Researcher: The target is a macrophage migration inhibitory factor family protein from flowering plants. Its site mixes aromatic rings, positively charged side chains and exposed loop backbone. How does a small helical binder cover the greasy parts while leaving the polar groups satisfied?

The target sequence is: MPCLNISTNVNLDGVNTSAILSEASSQVAKIIKKPESYVMIVLKGSVPISFGGTEEPAAYGELVSIGGLSSDVNKKLSSAISTILLSKLSVPKSRFFLKFYDVQRSHLGWNGSTF

The 94-residue starting binder is: DELEEEIEEMIRKALKQGKKVAKLAENFDPEFANKLKKLLEELQKASDGEKQMEIMNKMMKVLDKILEEAEESGSFGELREAAEEMLEQLEDII

This is the structural model for those sequences.
């Protein structure tokens, strides 16, 4: 059950956010090797962000998954997501952090319970 | 397409492992073995991703219980190992 939550200071008005969500969903499913129907993408724009003392375009993401994460998988995820954010939102790869959470089933709620 | 084939193979592998677990459990806990067999049949028939997830989650809950029971008894190490492997396979899918 992968969930990617991205916050950016970029204003999303007029942006094709559906394209971002769709590309991110497909890439997460492919790289983690889980059904895309189990992938959730959350995208938040116009969130105040400071990095290196400036408010230039930046983003912070968190990816939660019940397994399927490793050093190699995480590198591929970081590359794929940073490429989407650069292409679609002009966020430099050097101004994007992505944190990975490999969680136990009991630490993820779904359908009124946990996994 | 390539991902879909990989997912289908993962489900087939879990179904095969589940049949092994059910067989190993028949003498230890026949109620568990029967419940798991029914869930395996349901998963094999399911084509909808949400239904598959519901069934796989039920399987994992049932496996949690049999692993706890086997640990308390201090026996059936082969059953424990097979059930742990099945849990890992299901977790790789969800």
């Amino acid at each position: 059950m992968p969930c990617l939550n991205i916050s950016t200071n970029v204003n999303l008005d007029g942006v094709n956010t559906s394209a971002i969500l769709s590309e991110a969903s497909s890439q997460v499913a492919k790289i983690i090797k889980k059904p895309e129907s189990y992938v959730m993408i959350v995208l938040k724009g116009s969130v105040p962000i400071s990095f290196g003392g400036t408010e230039e375009p930046a983003a912070y993401g968190e990816l939660v998954s019940i397994g399927g994460l490793s050093s190699d998988v995480n590198k591929k995820l970081s590359s794929a997501i940073s490429t989407i954010l650069l292409s679609k939102l002009s966020v430099p790869k050097s101004r994007f952090f992505l944190k990975f959470y490999d969680v136990q089933r009991s630490h993820l709620g779904w359908n009124g319970s946990t996994f | 397409d390539e991902l879909e084939e990989e997912i289908e193979e993962m489900i087939r592998k879990a179904l095969k492992q589940g049949k092994k677990v059910a067989k190993l459990a028949e003498n230890f806990d026949p109620e568990f073995a029967n419940k798991l067999k029914k869930l395996l049949e349901e998963l094999q028939k399911a084509s909808d991703g949400e239904k598959q997830m519901e069934i796989m989650n039920k399987m994992m809950k049932v496996l949690d219980k049999i692993l706890e029971e086997a640990e308390e008894s201090g026996s059936f190490g082969e059953l424990r190992e097979a059930a742990e492997e099945m849990l890992e396979q299901l977790e790789d899918i969800i």

Modeller: Every structure and binding effect here is a model prediction, not an experimental finding. The binder's first helix lies by the target's A29 to P35, its third crosses Y38, W110, F115 and R105, and its fourth helix and tail reach K34, R105 and M1. Each design is compared with its parent, the best design so far.

Researcher: In the binder's third helix, D64 forms a salt bridge with the target's R105. Does D64H give better affinity than the parent has?

Modeller: No, far poorer predicted affinity. Histidine still hydrogen bonds to R105 and rests against it, but the salt bridge goes, as does the binder's K61 bond to the target's F115 backbone. A mostly neutral ring probably cannot replace a negative charge beside arginine.

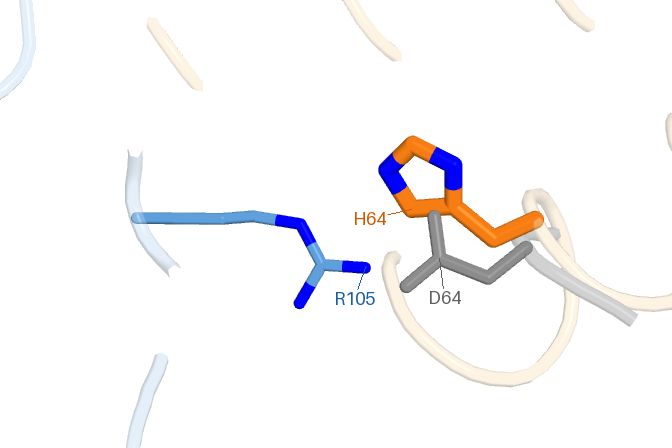
D64H beside R105, with the old side chain gray, the new one orange and target residues blue. Only one of the repeated predictions is pictured each time, with dashes for its possible hydrogen bonds; the text counts only contacts that most of the models share.

Researcher: Take L3Q, E6D, M53E and N57Q together. In the first helix, L3 lies against the target's A29, K30 and K33, and E6 pairs with K33. In the third, M53 nestles among the target's M1, Y38, W110 and F115, while N57 touches F115. Should this design bind worse?

Modeller: Yes, it is predicted to be far worse, with no dependable placement on the target. Putting a charge in the greasy pocket around binder position 53 could be costly, but no single substitution can be blamed.

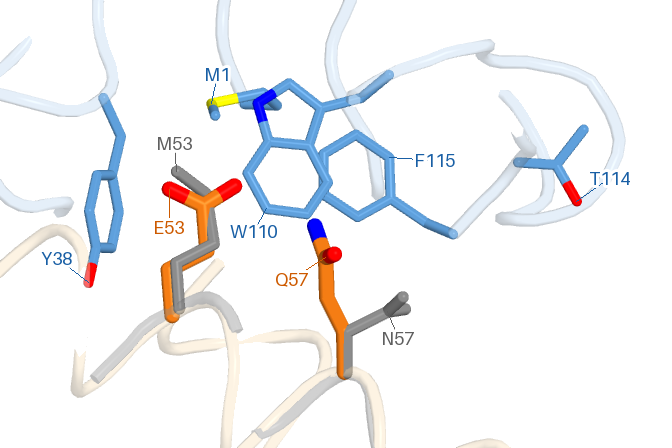
M53E and N57Q, laid onto the parent's pose, with the target's M1, Y38, W110, T114 and F115.

Researcher: L87, in the binder's fourth helix, only grazes the target's R105. Can L87Y out-bind the parent?

Modeller: No, it falls short in the prediction. Tyrosine lies against R105 and hydrogen bonds to it, but the binder loses E91's salt bridge to that arginine and K61's bond to the target's F115 backbone. The ring may displace a better partner.

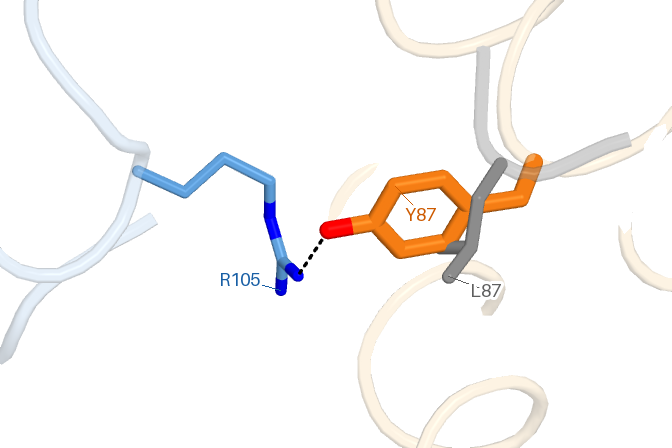
L87Y with the target's R105.

Researcher: Consider Q52E, M53R, D64F and I93N. Q52, in the third helix, brushes the target's Y38, M53 occupies the aromatic pocket, and D64 pairs with the target's R105. I93, ending the fourth helix, skims the target's K34, P35 and Y38. Does the set improve binding, or is it a liability?

Modeller: It's a large predicted liability, and the binding arrangement is uncertain. Removing the acid at 64 and bringing a charge into the pocket are both plausible causes, though their effects cannot be separated.

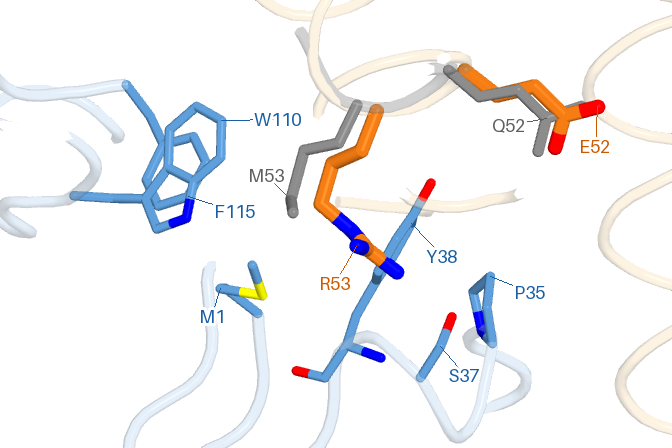
M53R and Q52E, laid onto the parent's pose, with the target's M1, P35, S37, Y38, W110 and F115.

Researcher: Would the binder bind better or worse after N57Q alone? N57 rests on the target's F115.

Modeller: Better, by prediction, and this becomes the parent. Glutamine lies against the target's W110 and F115 and hydrogen bonds to N111 and the backbone of W110 and T114. Its extra methylene apparently brings the amide within reach of that loop. The binder's K61 trades its F115 bond for one to S113 and leaves the like-charged R105, M60 shifts from R105 to F115, and I94 meets I66. The earlier combination containing N57Q evidently masked a useful substitution.

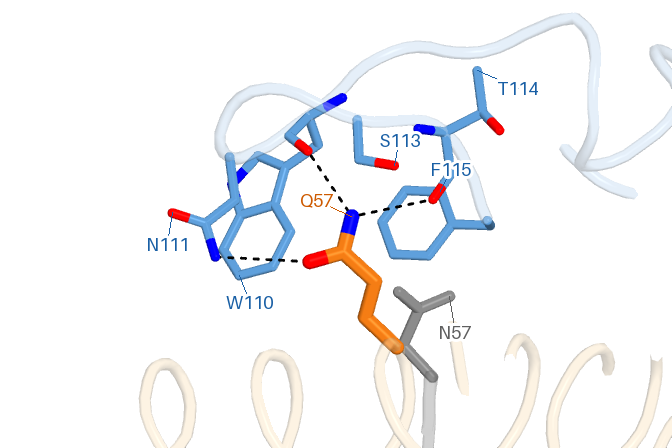
N57Q with the target's W110, N111, S113, T114 and F115.

Researcher: The binder's terminal I94 makes a backbone-to-backbone hydrogen bond with the target's M1 and touches I66 and F115. Does I94V give better affinity?

Modeller: No, about equal predicted affinity, so I94 stays. Valine loses I66, keeps M1 and F115, and adds a hydrogen bond with K34 involving backbone. The main chain may matter more here than one methyl group.

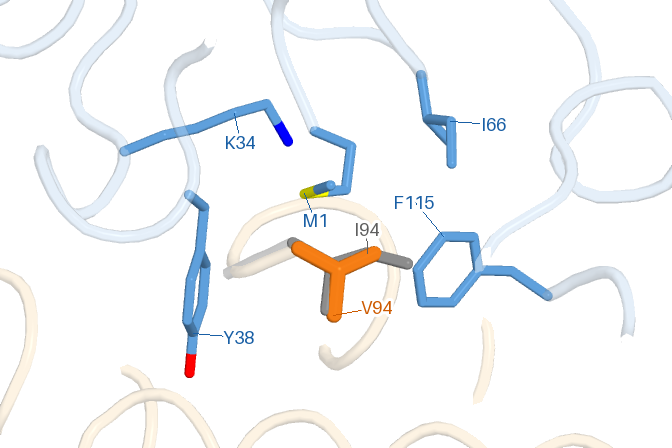
I94V with the target's M1, K34, Y38, I66 and F115.

Researcher: E54, in the binder's third helix, leans on the target's W110. Should E54T bind worse than the parent?

Modeller: No, it is expected to bind about the same, and the parent stands. The shorter threonine only brushes W110 and N111, suggesting that glutamate's contact contributes little.

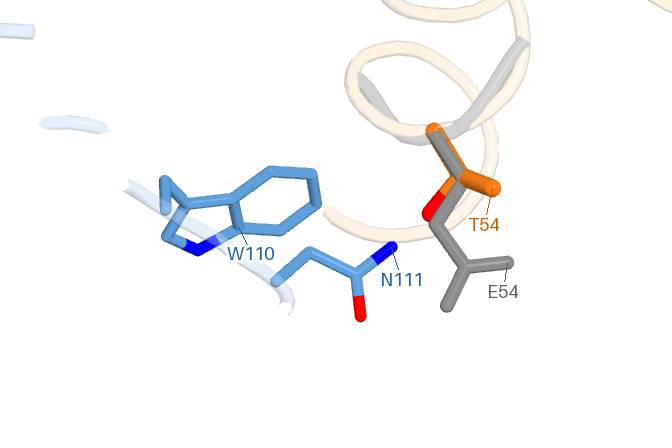
E54T with the target's W110 and N111.

Researcher: A turn earlier, the binder's E50 has only a glancing contact with the target's W110. Can E50N out-bind the parent?

Modeller: No, the prediction is a tie, so E50 remains. Asparagine is just as peripheral, and the charge seems dispensable.

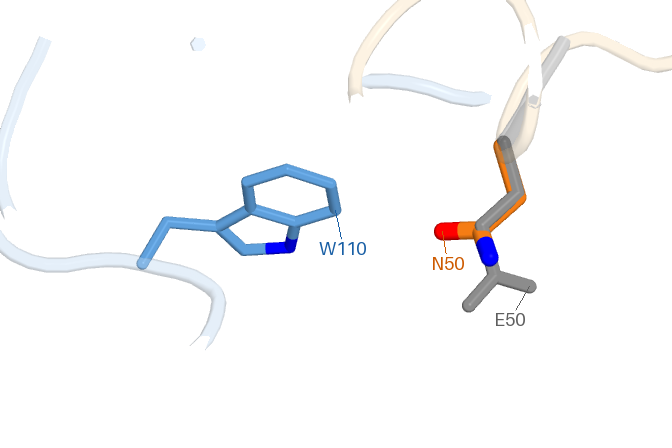
E50N with the target's W110.

Researcher: Now combine L3I, G49L, E54L and I94V. L3 touches the target's A29 and K33, and G49, at the start of the third helix, hydrogen bonds with Y38 through backbone. E54 rests on the target's W110, and I94 meets M1, I66 and F115. Is this an improvement or a liability?

Modeller: A large liability, as modelled. I3 touches the target's K30 instead. L49 lies against P35 and Y38 without the hydrogen bond, L54 stays on W110, and V94 behaves as it did alone. The binder's M56 leaves Y38, and K61 switches from S113 to T114. Since I94V alone is neutral, suspicion falls on the others, perhaps through a shift in how the helices sit.

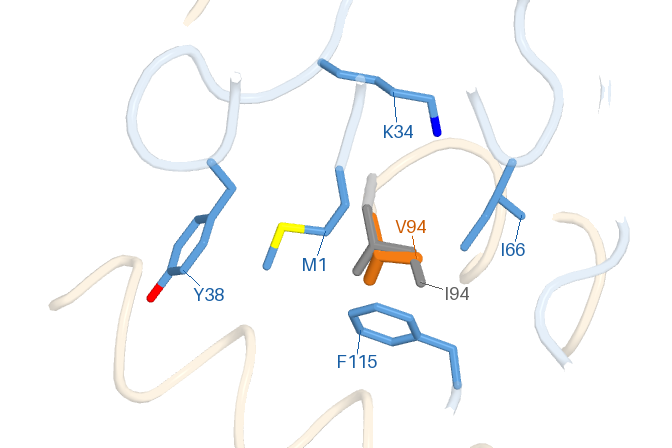
I94V, one of this design's substitutions, with the target's M1, K34, Y38, I66 and F115.

Researcher: M53 sits among the target's M1, Y38, W110 and F115. Would the binder bind better or worse after M53L?

Modeller: Better, according to the model, so the new parent carries M53L along with N57Q. Leucine touches the same residues, so the contacts don't explain the gain. It may help that leucine suits helices and has less flexibility to lose on binding.

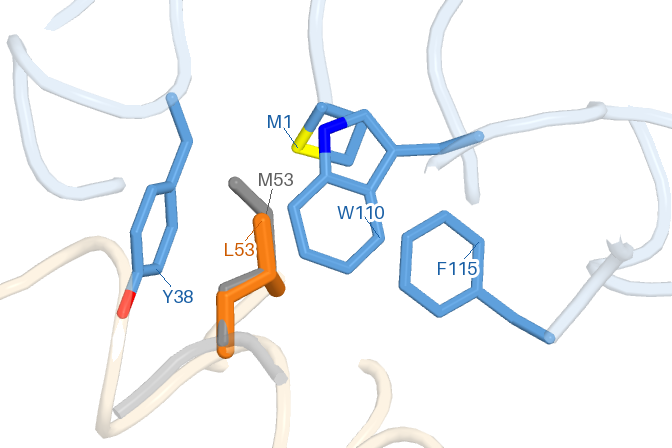
M53L with the target's M1, Y38, W110 and F115.

Researcher: What about F32H, G49P, M60F and I94V? F32, in the second helix, has no lasting target contact. G49 bonds with the target's Y38, M60 in the third helix now touches both R105 and F115, and I94 meets M1, I66 and F115. Do they give better affinity?

Modeller: Yes, better predicted affinity, and all four pass into the parent. P49 keeps the Y38 bond and adds packing against the target's S37 and Y38. F60 retains R105 and F115, V94 keeps only the M1 backbone bond, H32 makes no lasting contact, and the binder's L87 loses its packing against R105. Proline may steady the helix's first turn, and phenylalanine suits arginine and aromatic neighbors, but neither can be credited individually.

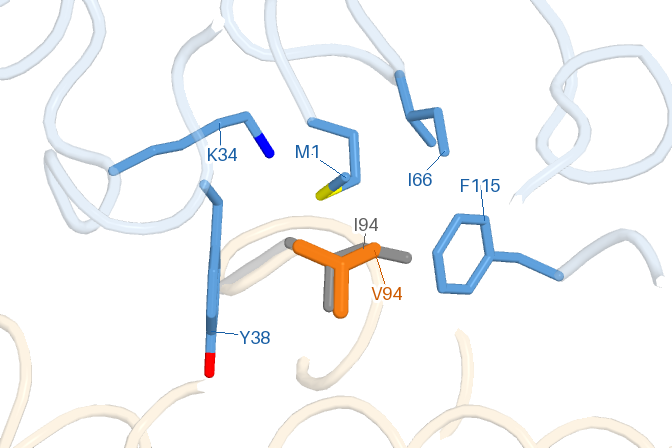
I94V, one of this design's substitutions, with the target's M1, K34, Y38, I66 and F115.

Researcher: D92, in the binder's fourth helix, has a backbone hydrogen bond with the target's K34. Should D92Q bind worse?

Modeller: No, about the same in the prediction, so D92 stays. Glutamine preserves the bond, which apparently needs no acidic side chain.

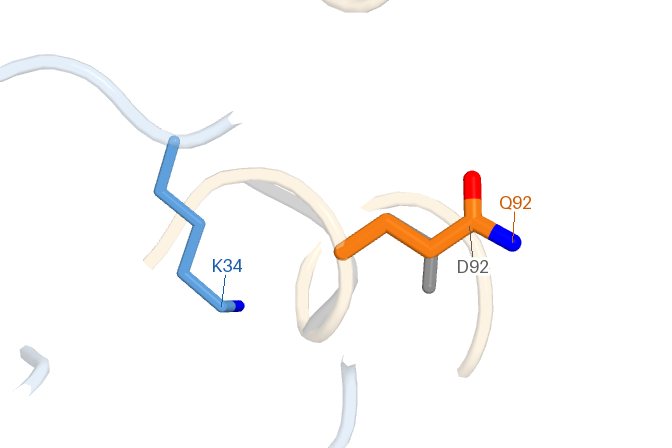
D92Q with the target's K34.

Researcher: E72, far along the binder's third helix, makes no consistent target contact. Can E72K out-bind the parent?

Modeller: No, it is predicted to tie and isn't kept. Lysine also stays clear, which probably explains why reversing the charge matters so little. The binder's V94 gains a backbone bond with the target's K34, without evident benefit.

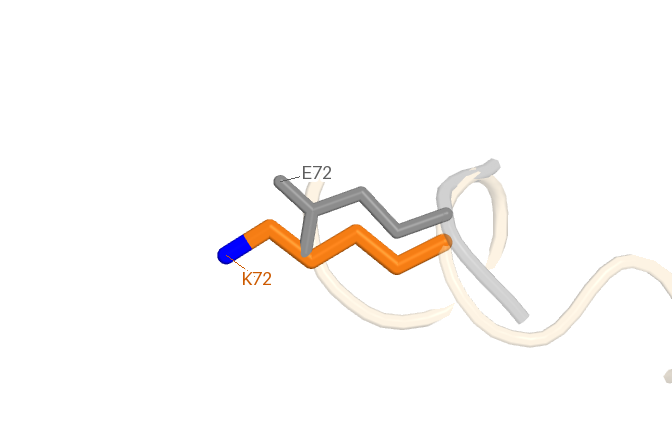
E72K, with no target residue close enough to be drawn.

Researcher: Take I7L, P49Q, D64E and L87I. I7, in the first helix, lies against the target's K34 and P35, and P49 against S37 and Y38, bonding with the latter. D64 pairs with the target's R105, which L87 grazes. Does this improve binding, or is it a liability?

Modeller: It's a large predicted liability, with no trustworthy pose. Three substitutions look conservative, but they alter branching or reach, while P49Q removes a rigid ring. Which of them matters is unresolved.

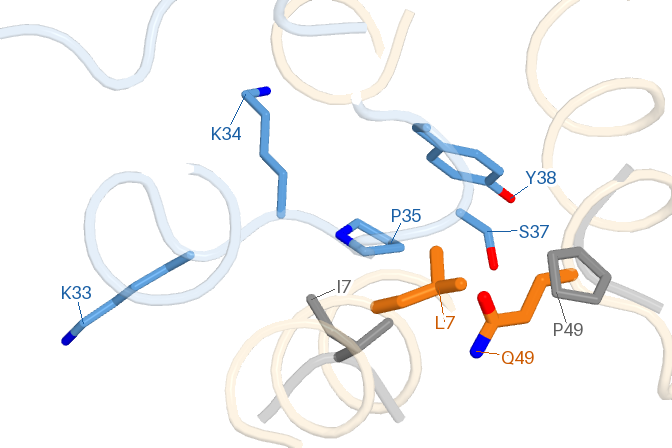
I7L and P49Q, laid onto the parent's pose, with the target's K33, K34, P35, S37 and Y38.

Researcher: L53 touches the target's M1, Y38, W110 and F115. Would the binder bind better or worse after L53A?

Modeller: Neither, the model expects similar binding, so leucine stays. Alanine loses M1 and F115, but still touches Y38 and W110 and gains a backbone hydrogen bond with Y38. The binder's V94 picks up the target's F115 and a bond with K34, perhaps compensating. Filling the pocket therefore seems less important than having a compact, nonpolar, helix-friendly residue.

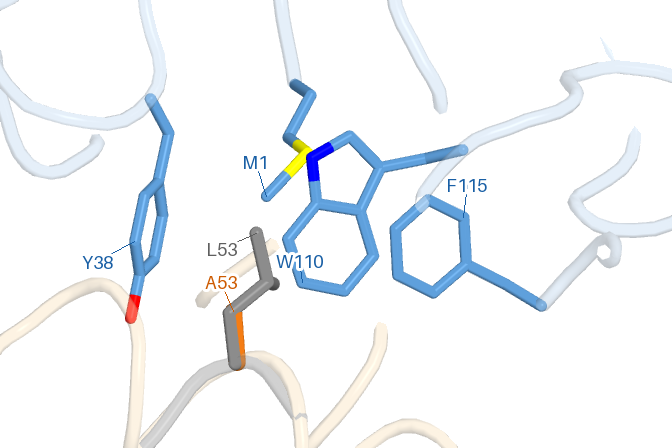
L53A with the target's M1, Y38, W110 and F115.

Researcher: The binder's L3 rests on the target's A29 and K33. Does L3I alone give better affinity?

Modeller: No, poorer predicted affinity. Isoleucine gives up both for K30, although the binder's V94 gains its bond with the target's K34. Branching next to the backbone probably fits this surface less well, and may account for part of the loss in the earlier combination containing L3I.

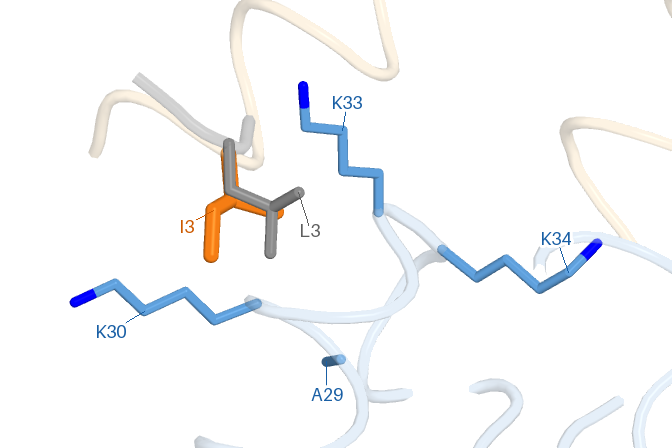
L3I with the target's A29, K30, K33 and K34.

Researcher: K19, in the binder's first helix, has no persistent contact with the target. Should K19E bind worse?

Modeller: No, predicted binding is about the same, and the parent stands. Glutamate makes no persistent contact either, so this charge is probably too remote to matter.

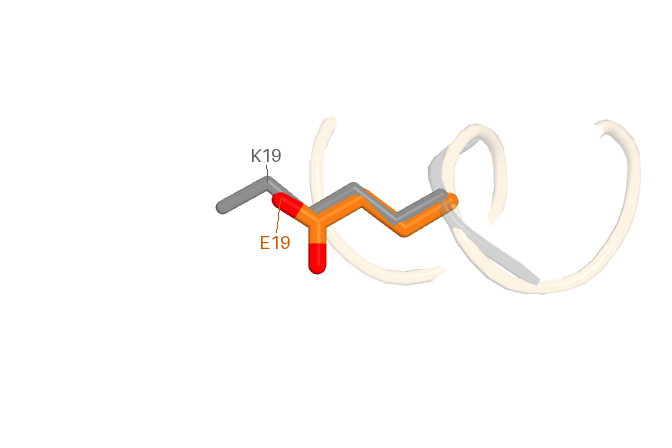
K19E, with no target residue close enough to be drawn.

Researcher: Which design is best overall?

Modeller: The one carrying F32H, G49P, M53L, N57Q, M60F and I94V. It is predicted to bind far better than the start, with a confidently modelled interface.

Its sequence is: DELEEEIEEMIRKALKQGKKVAKLAENFDPEHANKLKKLLEELQKASDPEKQLEIMQKMFKVLDKILEEAEESGSFGELREAAEEMLEQLEDIV

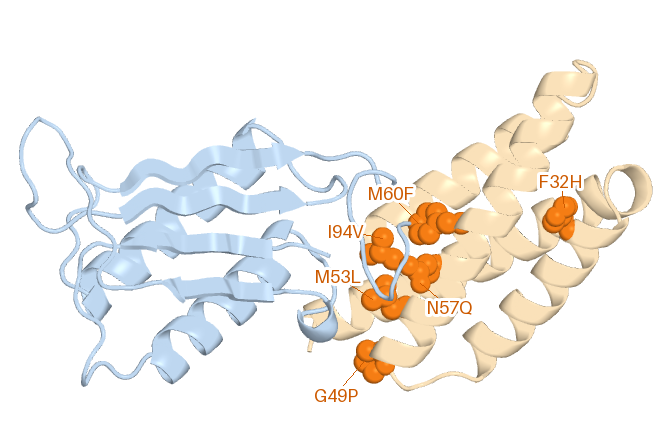
The final complex, with the target pale blue, the binder pale orange and side chains that differ from the start as orange spheres.

Researcher: So what does this target want from a binder?

Modeller: The predictions favor glutamine at binder position 57, long enough to hydrogen bond with the target's W110 to T114 loop, and a compact nonpolar residue, leucine or alanine, at 53. They favor acids at 64 and 91 facing the target's R105, and leucine at 3 against A29 and K33. The binder's I7 covers the target's K34 and P35, M56 covers Y38, and the tail backbone pairs with M1, accepting isoleucine or valine. Proline at 49 and phenylalanine at 60 are supported only as part of a group. Binder positions 19, 50, 54, 72 and 92 tolerate their single substitutions without predicted gain.

The predictions argue against histidine at 64, tyrosine at 87 and isoleucine at 3, each of which makes a new contact at the expense of existing ones. Charge at 53 also looks risky, though it appears only alongside other substitutions.